Q: What surface does the binder cover on its target, peptide methionine sulfoxide reductase MsrB?

Target sequence: MTYPLHKTDDEWRALLADKQAEPGAYEVTRHAATERPFTGKYESHWQDGRYRCVCCGAQLFESGTKFDAGCGWPSFSQALPGAVRETVDRSHGMVRTETTCAQCGAHLGHVFEDGPAPTGLRYCMNSAALDFEPR

Starting binder, an 85-residue minibinder: EEENEFEYLIDDLFRKIESYFEALEEDAENGEEIDERDFRDLLEYFDELAFLLPNFSPTHPEYYRRLRRFYKRIEKLEKYMKKRR

Predicted structure:
Amino acid sequence: MTYPLHKTDDEWRALLADKQAEPGAYEVTRHAATERPFTGKYESHWQDGRYRCVCCGAQLFESGTKFDAGCGWPSFSQALPGAVRETVDRSHGMVRTETTCAQCGAHLGHVFEDGPAPTGLRYCMNSAALDFEPR
Amino acid sequence: EEENEFEYLIDDLFRKIESYFEALEEDAENGEEIDERDFRDLLEYFDELAFLLPNFSPTHPEYYRRLRRFYKRIEKLEKYMKKRR
């Protein structure tokens, strides 16, 4: 799997530590761990702004596409154009679509087709994979 | 078909998690030490349930309400365990 921006595991660990990312950020973004629902800092966060990849800083979502899915993770109806890659995930006896940062490959979460109109999409994201930039 | 299989799994996980809560919450109410292995098993079932629910979220909003209530109960048990060390 190839992404434009590549770093070693040690480099990602150091980067996340230097920016004081929350403790689970490395495991979520580089090893596809999922944060426990309802614990994420952006689950009930509604301030106007942009959400960026915690690893590389690429812009991923606008706050205007965030909606309350009631599921315990921050959810967005649309990603910025070209911001995420989507890959089939067959784990846990299910077929889901994994989303990764298109620049650095950070695991972000999954996208579902049960979201609100007009997109019909629900990007269900780990807060630990995101940084918020207020407008 | 496959949707029915997932609903069975989801219902089974709800029952397992509730059974763990009943035992652990009784221990806490009696002032007893909570077994960390049992609490870890509870969390693993909770996490498994949480990974499965996105497939049913729009059609079963009651599942997320129940999951949120489970999380609140987990928080109470964690606070109890922290007080004991």

A: The site is mostly loops, including Thr34 to Thr39, Ala69 to Cys71, Trp73, His92, Met94 and Asp114. Strands contribute Arg96, Phe112 and Arg122. All structures and verdicts on binding here come from computed predictions, not measurements.

Q: What does Arg68→Tyr do in the binder's third helix?

A: It ranks about level with the start, which stays the current lead. Neither is placed reliably on the target, so there are no contacts to compare.

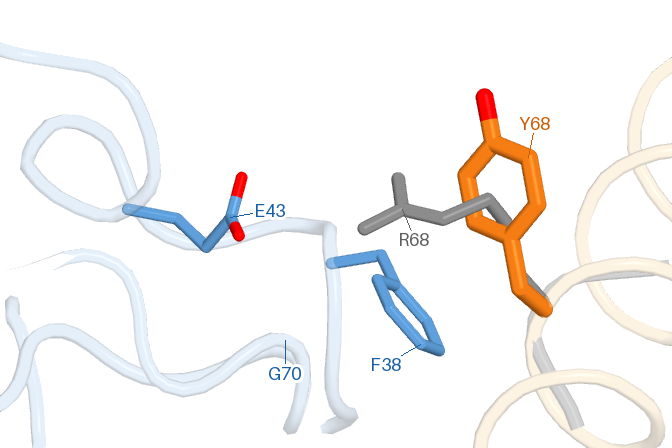
Arg68→Tyr near target Phe38, Glu43 and Gly70, with the old side chain gray, the new one orange and target residues blue. Each close-up shows one of several predicted models, with close polar atoms joined by dashes; the text counts only contacts that most of the models share.

Q: And Ala50→Pro, in the second helix?

A: That ranks worse and is dropped. The placement remains uncertain, but proline lacks a backbone amide hydrogen and may disturb the helix.

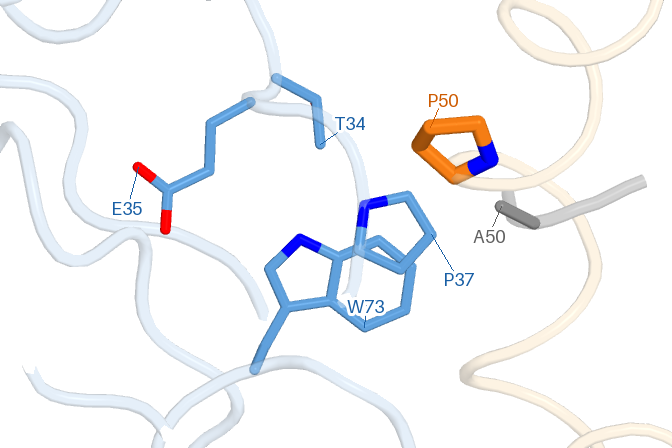
Ala50→Pro with target Thr34, Glu35, Pro37 and Trp73.

Q: What about Pro54→Ser + Asn55→Gly, at the end of that helix?

A: The pair is more likely to bind, by the model, and becomes the current lead. The binder now has a well-defined position. Ser54 rests against target Trp73 and hydrogen-bonds to Arg96 and, through its backbone, to Arg122. Gly55 grazes Phe112, Asp114 and Arg122. Smaller or more flexible residues may let the helix settle here, though neither swap can be credited alone.

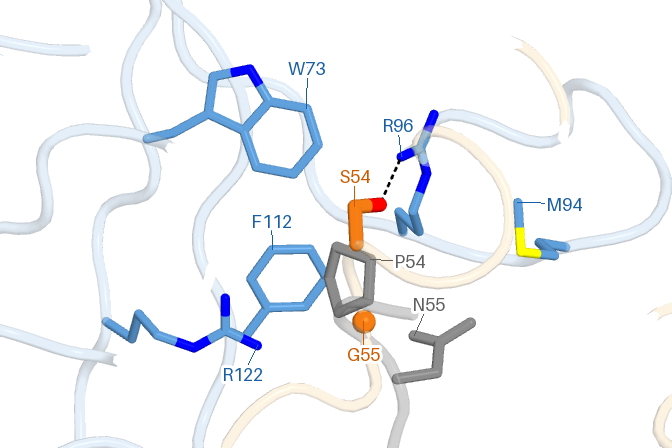
Pro54→Ser + Asn55→Gly with target Trp73, Arg96, Phe112 and Arg122.

Q: How does Phe46→Tyr + Ser54→Asp fare?

A: It ranks worse than the current lead. Phe46 had lain against target Arg36, Pro37 and Phe38, and Ser54 against Trp73, but the binder's placement is now unreliable. Burying a new hydroxyl or a charge could be costly, and either swap might be responsible.

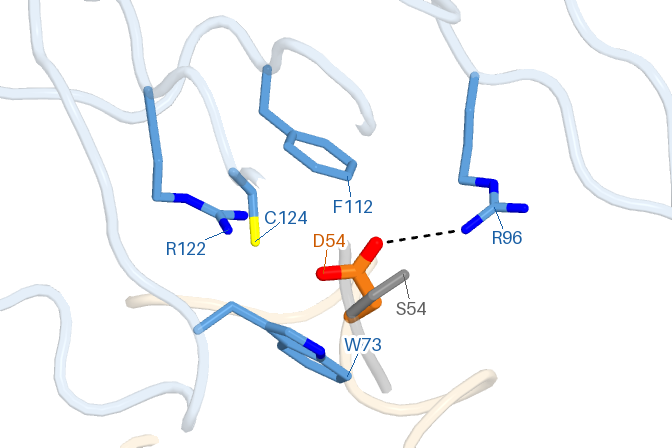
Ser54→Asp with target Trp73, Arg96, Phe112 and Arg122.

Q: And Leu43→Trp + Tyr71→Lys?

A: Binding is less likely, by the model. In the current lead, Leu43 touches target Arg36, while Tyr71 in the third helix covers Phe38 and Thr39. With a bulky ring at 43 and a charge at 71, no dependable arrangement emerges.

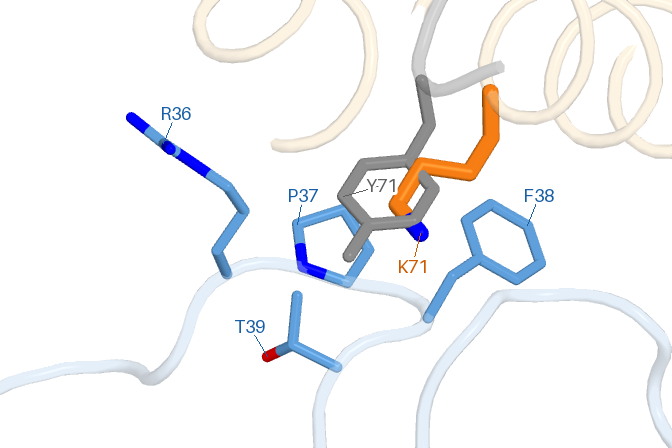
Tyr71→Lys with target Arg36, Pro37, Phe38 and Thr39.

Q: What comes of Leu43→Met + Arg68→Thr?

A: This candidate ranks far worse, and its position is uncertain too. Arg68 had leaned on target Phe38, and short, branched threonine may not reach that ring. Leu43's contact with Arg36 is also at stake, so the cause is unresolved.

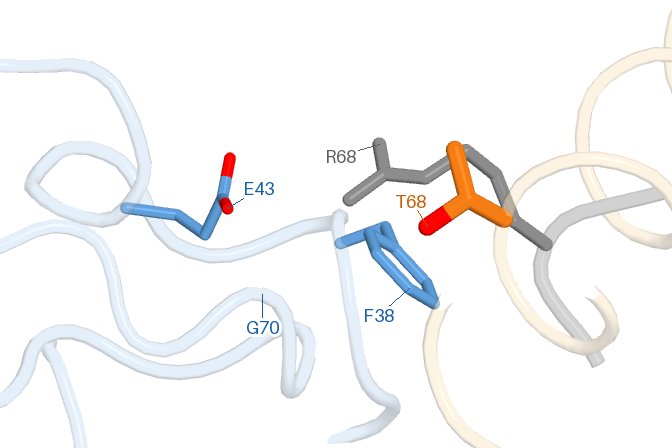
Arg68→Thr with target Phe38, Glu43 and Gly70.

Q: How about Leu52→Tyr + Leu67→Phe?

A: The ranking is essentially unchanged, so the current lead stays. Tyr52 meets target Met94 as leucine did, and position 67 shifts from Phe38 to Pro37. Binder Ser57 gains a hydrogen bond to Asp114, while Ser54 loses its backbone bond to Arg122. These and other exchanges seem to cancel out.

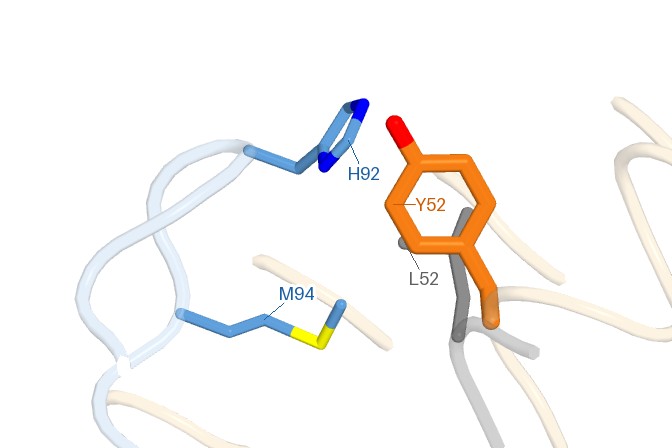
Leu52→Tyr with target His92 and Met94.

Q: What happens with Phe51→Ile + Tyr71→Asn?

A: They rank better and are both carried forward. Phe51 had touched target His92, Met94 and Arg96, whereas Ile51 sits against Thr34 and His92. Asn71 keeps Phe38 but gives up Thr39. Target Arg36 switches its salt bridge from binder Asp47 to Glu78 and leaves Leu43. Shedding bulk may let the helices seat differently, but the swaps' separate effects are unknown.

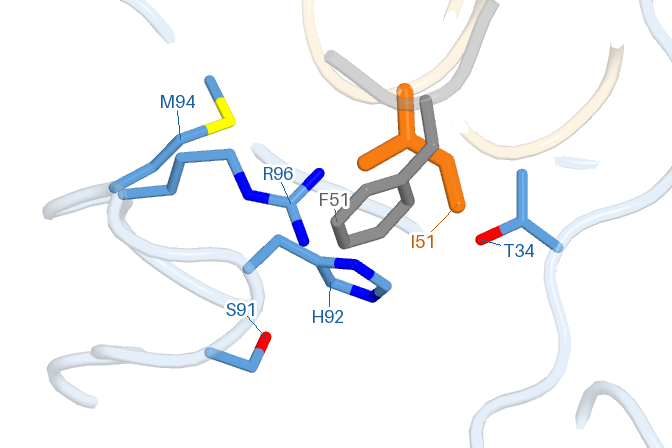
Phe51→Ile with target Thr34, His92, Met94 and Arg96.

Q: And Ser54→Ile?

A: By the model, this one is less likely to bind. Isoleucine keeps the backbone bond to target Arg122 and presses on Trp73, Phe112 and Cys124. Elsewhere, binder Glu78 loses its salt bridge and Ser57 its hydrogen bond to the backbone of Ala69. The larger side chain may gain local contact by nudging the rest of the binder out of place.

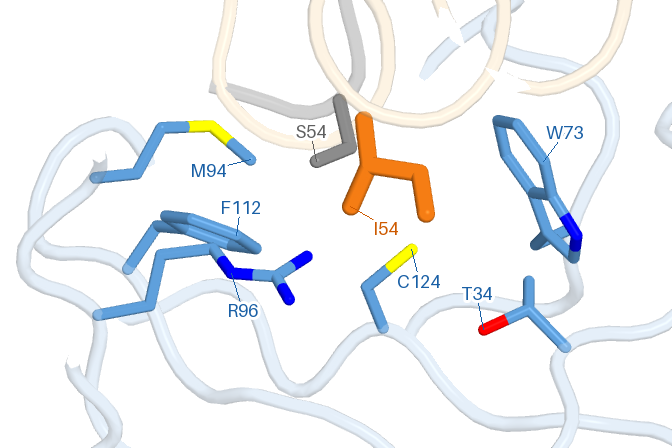
Ser54→Ile with target Trp73, Phe112 and Cys124.

Q: What does Asn71→Met do?

A: It ranks better, giving a new current lead. Asparagine lay only against target Phe38, while methionine spans Arg36, Phe38 and Thr39. A long, flexible, nonpolar chain plausibly suits this loop's ring and hydrocarbon surfaces. Binder Ser54 also returns to Trp73, and Arg36's salt bridge moves back to Asp47.

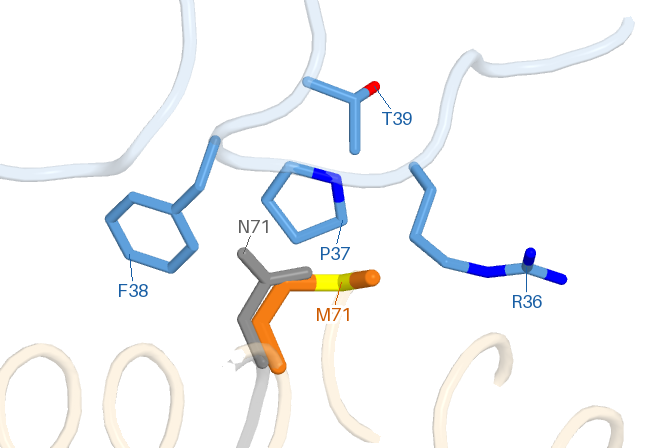
Asn71→Met with target Arg36, Phe38 and Thr39.

Q: What about Asp47→Asn + Leu52→Lys + Ser57→Gly + Thr59→Lys?

A: Together they make binding more likely, by the model, and all four are kept. Neutral Asn47 only brushes target Arg36, which pairs with binder Glu78 again. Position 52 trades leucine's contact with Met94 for a hydrogen bond to the backbone of His92, an apt partner for lysine's amino group. In the binder's loop, Gly57 skims Cys71, Asp114 and Arg122, where serine skimmed only Asp114. Position 59 has no lasting contact before or after. Binder Leu67 and Met71 loosen from Phe38, and no single swap can claim the gain.

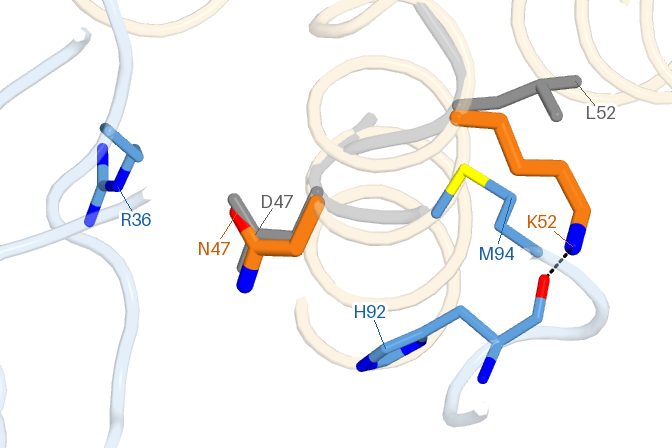
Leu52→Lys + Asp47→Asn with target Arg36, His92 and Met94.

Q: And Leu67→Phe by itself?

A: It ranks far worse. The ring lies firmly on target Pro37 and Phe38, which leucine only grazed, but binder Pro58 loses Arg122 and Tyr64 loses Gly70. The bulk may pry those regions apart. Since Phe67 was tolerated alongside Tyr52 in an earlier design, its cost seems to depend on its surroundings.

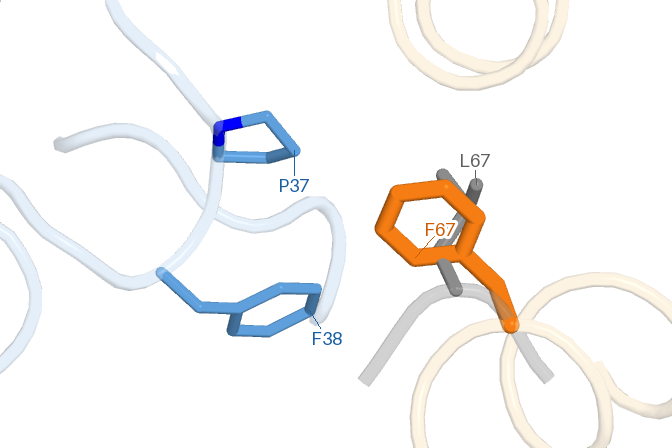
Leu67→Phe with target Pro37 and Phe38.

Q: How does Ser54→Asn + Ile74→Val compare?

A: The pair ranks worse, despite an extra hydrogen bond to target Arg122. Asn54 keeps serine's contacts, and Val74, in the third helix, stays as marginal to Arg36 as isoleucine was. Binder Pro58 again leaves Arg122, Tyr64 leaves Gly70, and Phe6 comes off Met94. Crowding at 54 is possible, but valine may contribute.

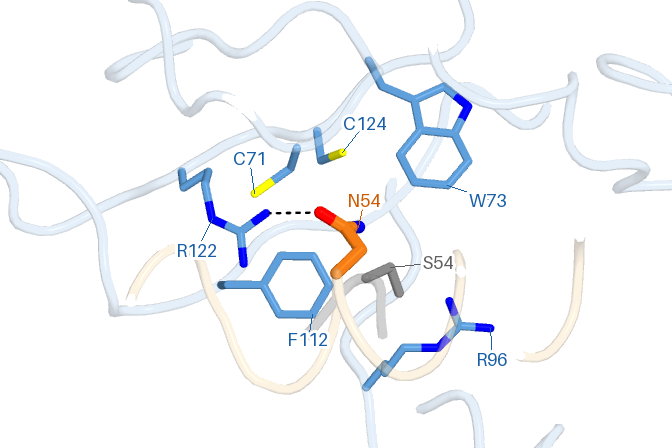
Ser54→Asn with target Trp73, Phe112 and Arg122.

Q: What about Phe46→Glu?

A: The model makes it less likely to bind. Phenylalanine lay against target Arg36 and Pro37, whereas glutamate hardly reaches them and forms no salt bridge with the arginine. This spot appears to favor nonpolar contact over an opposite charge.

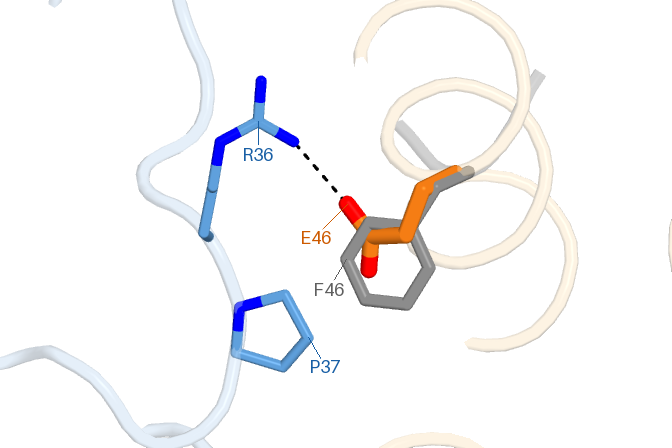
Phe46→Glu with target Arg36 and Pro37.

Q: And Gly55→Pro + Leu67→Tyr?

A: That candidate falls far down the ranking. Pro55 presses on target Met94 and Phe112, where glycine made only glancing contacts, and Tyr67 settles onto Pro37 and Phe38. Meanwhile binder Phe46 loses Pro37, Tyr64 loses Gly70 and Met71 loses Arg36. The pattern recalls Phe67, although proline could also strain the helix end.

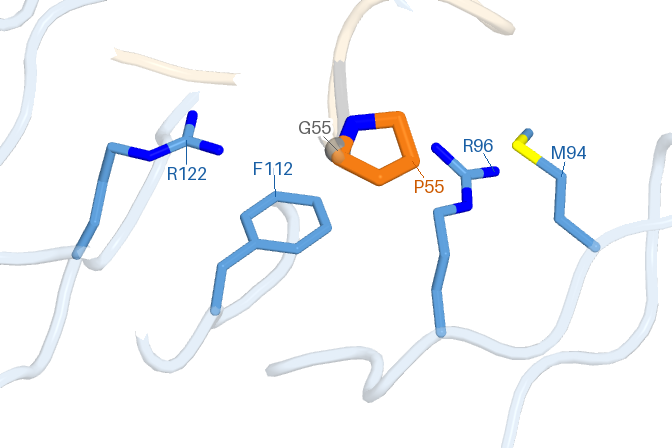
Gly55→Pro with target Met94, Arg96, Phe112 and Arg122.

Q: What does Ala50→Phe do?

A: It ranks better and is kept. Alanine touched target Pro37 and Trp73, and phenylalanine holds both while extending to Thr34, Glu35 and Arg36. The ring seems to fill spare room between the loop and the tryptophan and, unlike proline, is compatible with a helix.

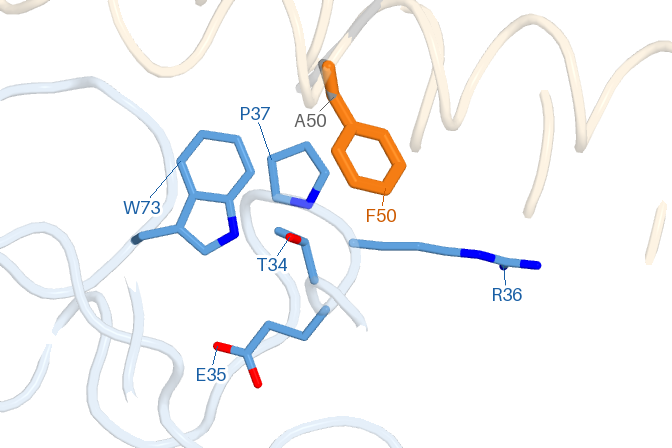
Ala50→Phe with target Thr34, Glu35, Arg36, Pro37 and Trp73.

Q: Which design is best overall?

A: The Phe50 candidate, which ranks far better than the start and has a confidently predicted interface. It also carries Asn47, Ile51, Lys52, Ser54, Gly55, Gly57, Lys59 and Met71.

Final sequence: EEENEFEYLIDDLFRKIESYFEALEEDAENGEEIDERDFRDLLEYFNELFIKLSGFGPKHPEYYRRLRRFMKRIEKLEKYMKKRR

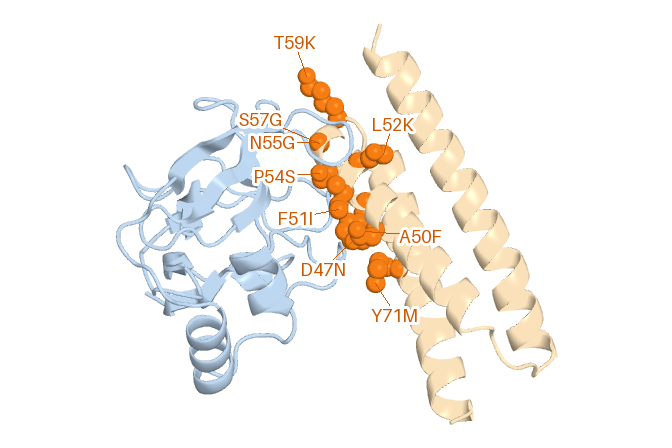
The final complex, with the target pale blue, the binder pale orange and side chains that differ from the start as orange spheres.

Q: So what does this target want from a binder?

A: The predictions favor nonpolar side chains along the target's Thr34 to Thr39 loop: an aromatic ring at binder position 50 that also reaches Trp73, phenylalanine at 46 against Pro37, and flexible methionine at 71 against Arg36. These three have support from single swaps, as does small serine over isoleucine at 54, beside Trp73 and Arg122.

The other contacts are less directly tested. Binder Glu48, Ile51 and Lys52 engage target His92, while Phe6 and Lys52 cover Met94. Binder Arg68 rests on Phe38, and Glu78 supplies a negative charge for Arg36. Binder Pro58 lies against Ala69, Asp114 and Arg122, and Tyr64 against Gly70 and Cys71.

The predictions disfavor proline at 50, glutamate at 46, larger side chains at 54 and, in the later designs, aromatic rings at 67. Added bulk tends to help where it fills free space and to hurt where it displaces contacts elsewhere.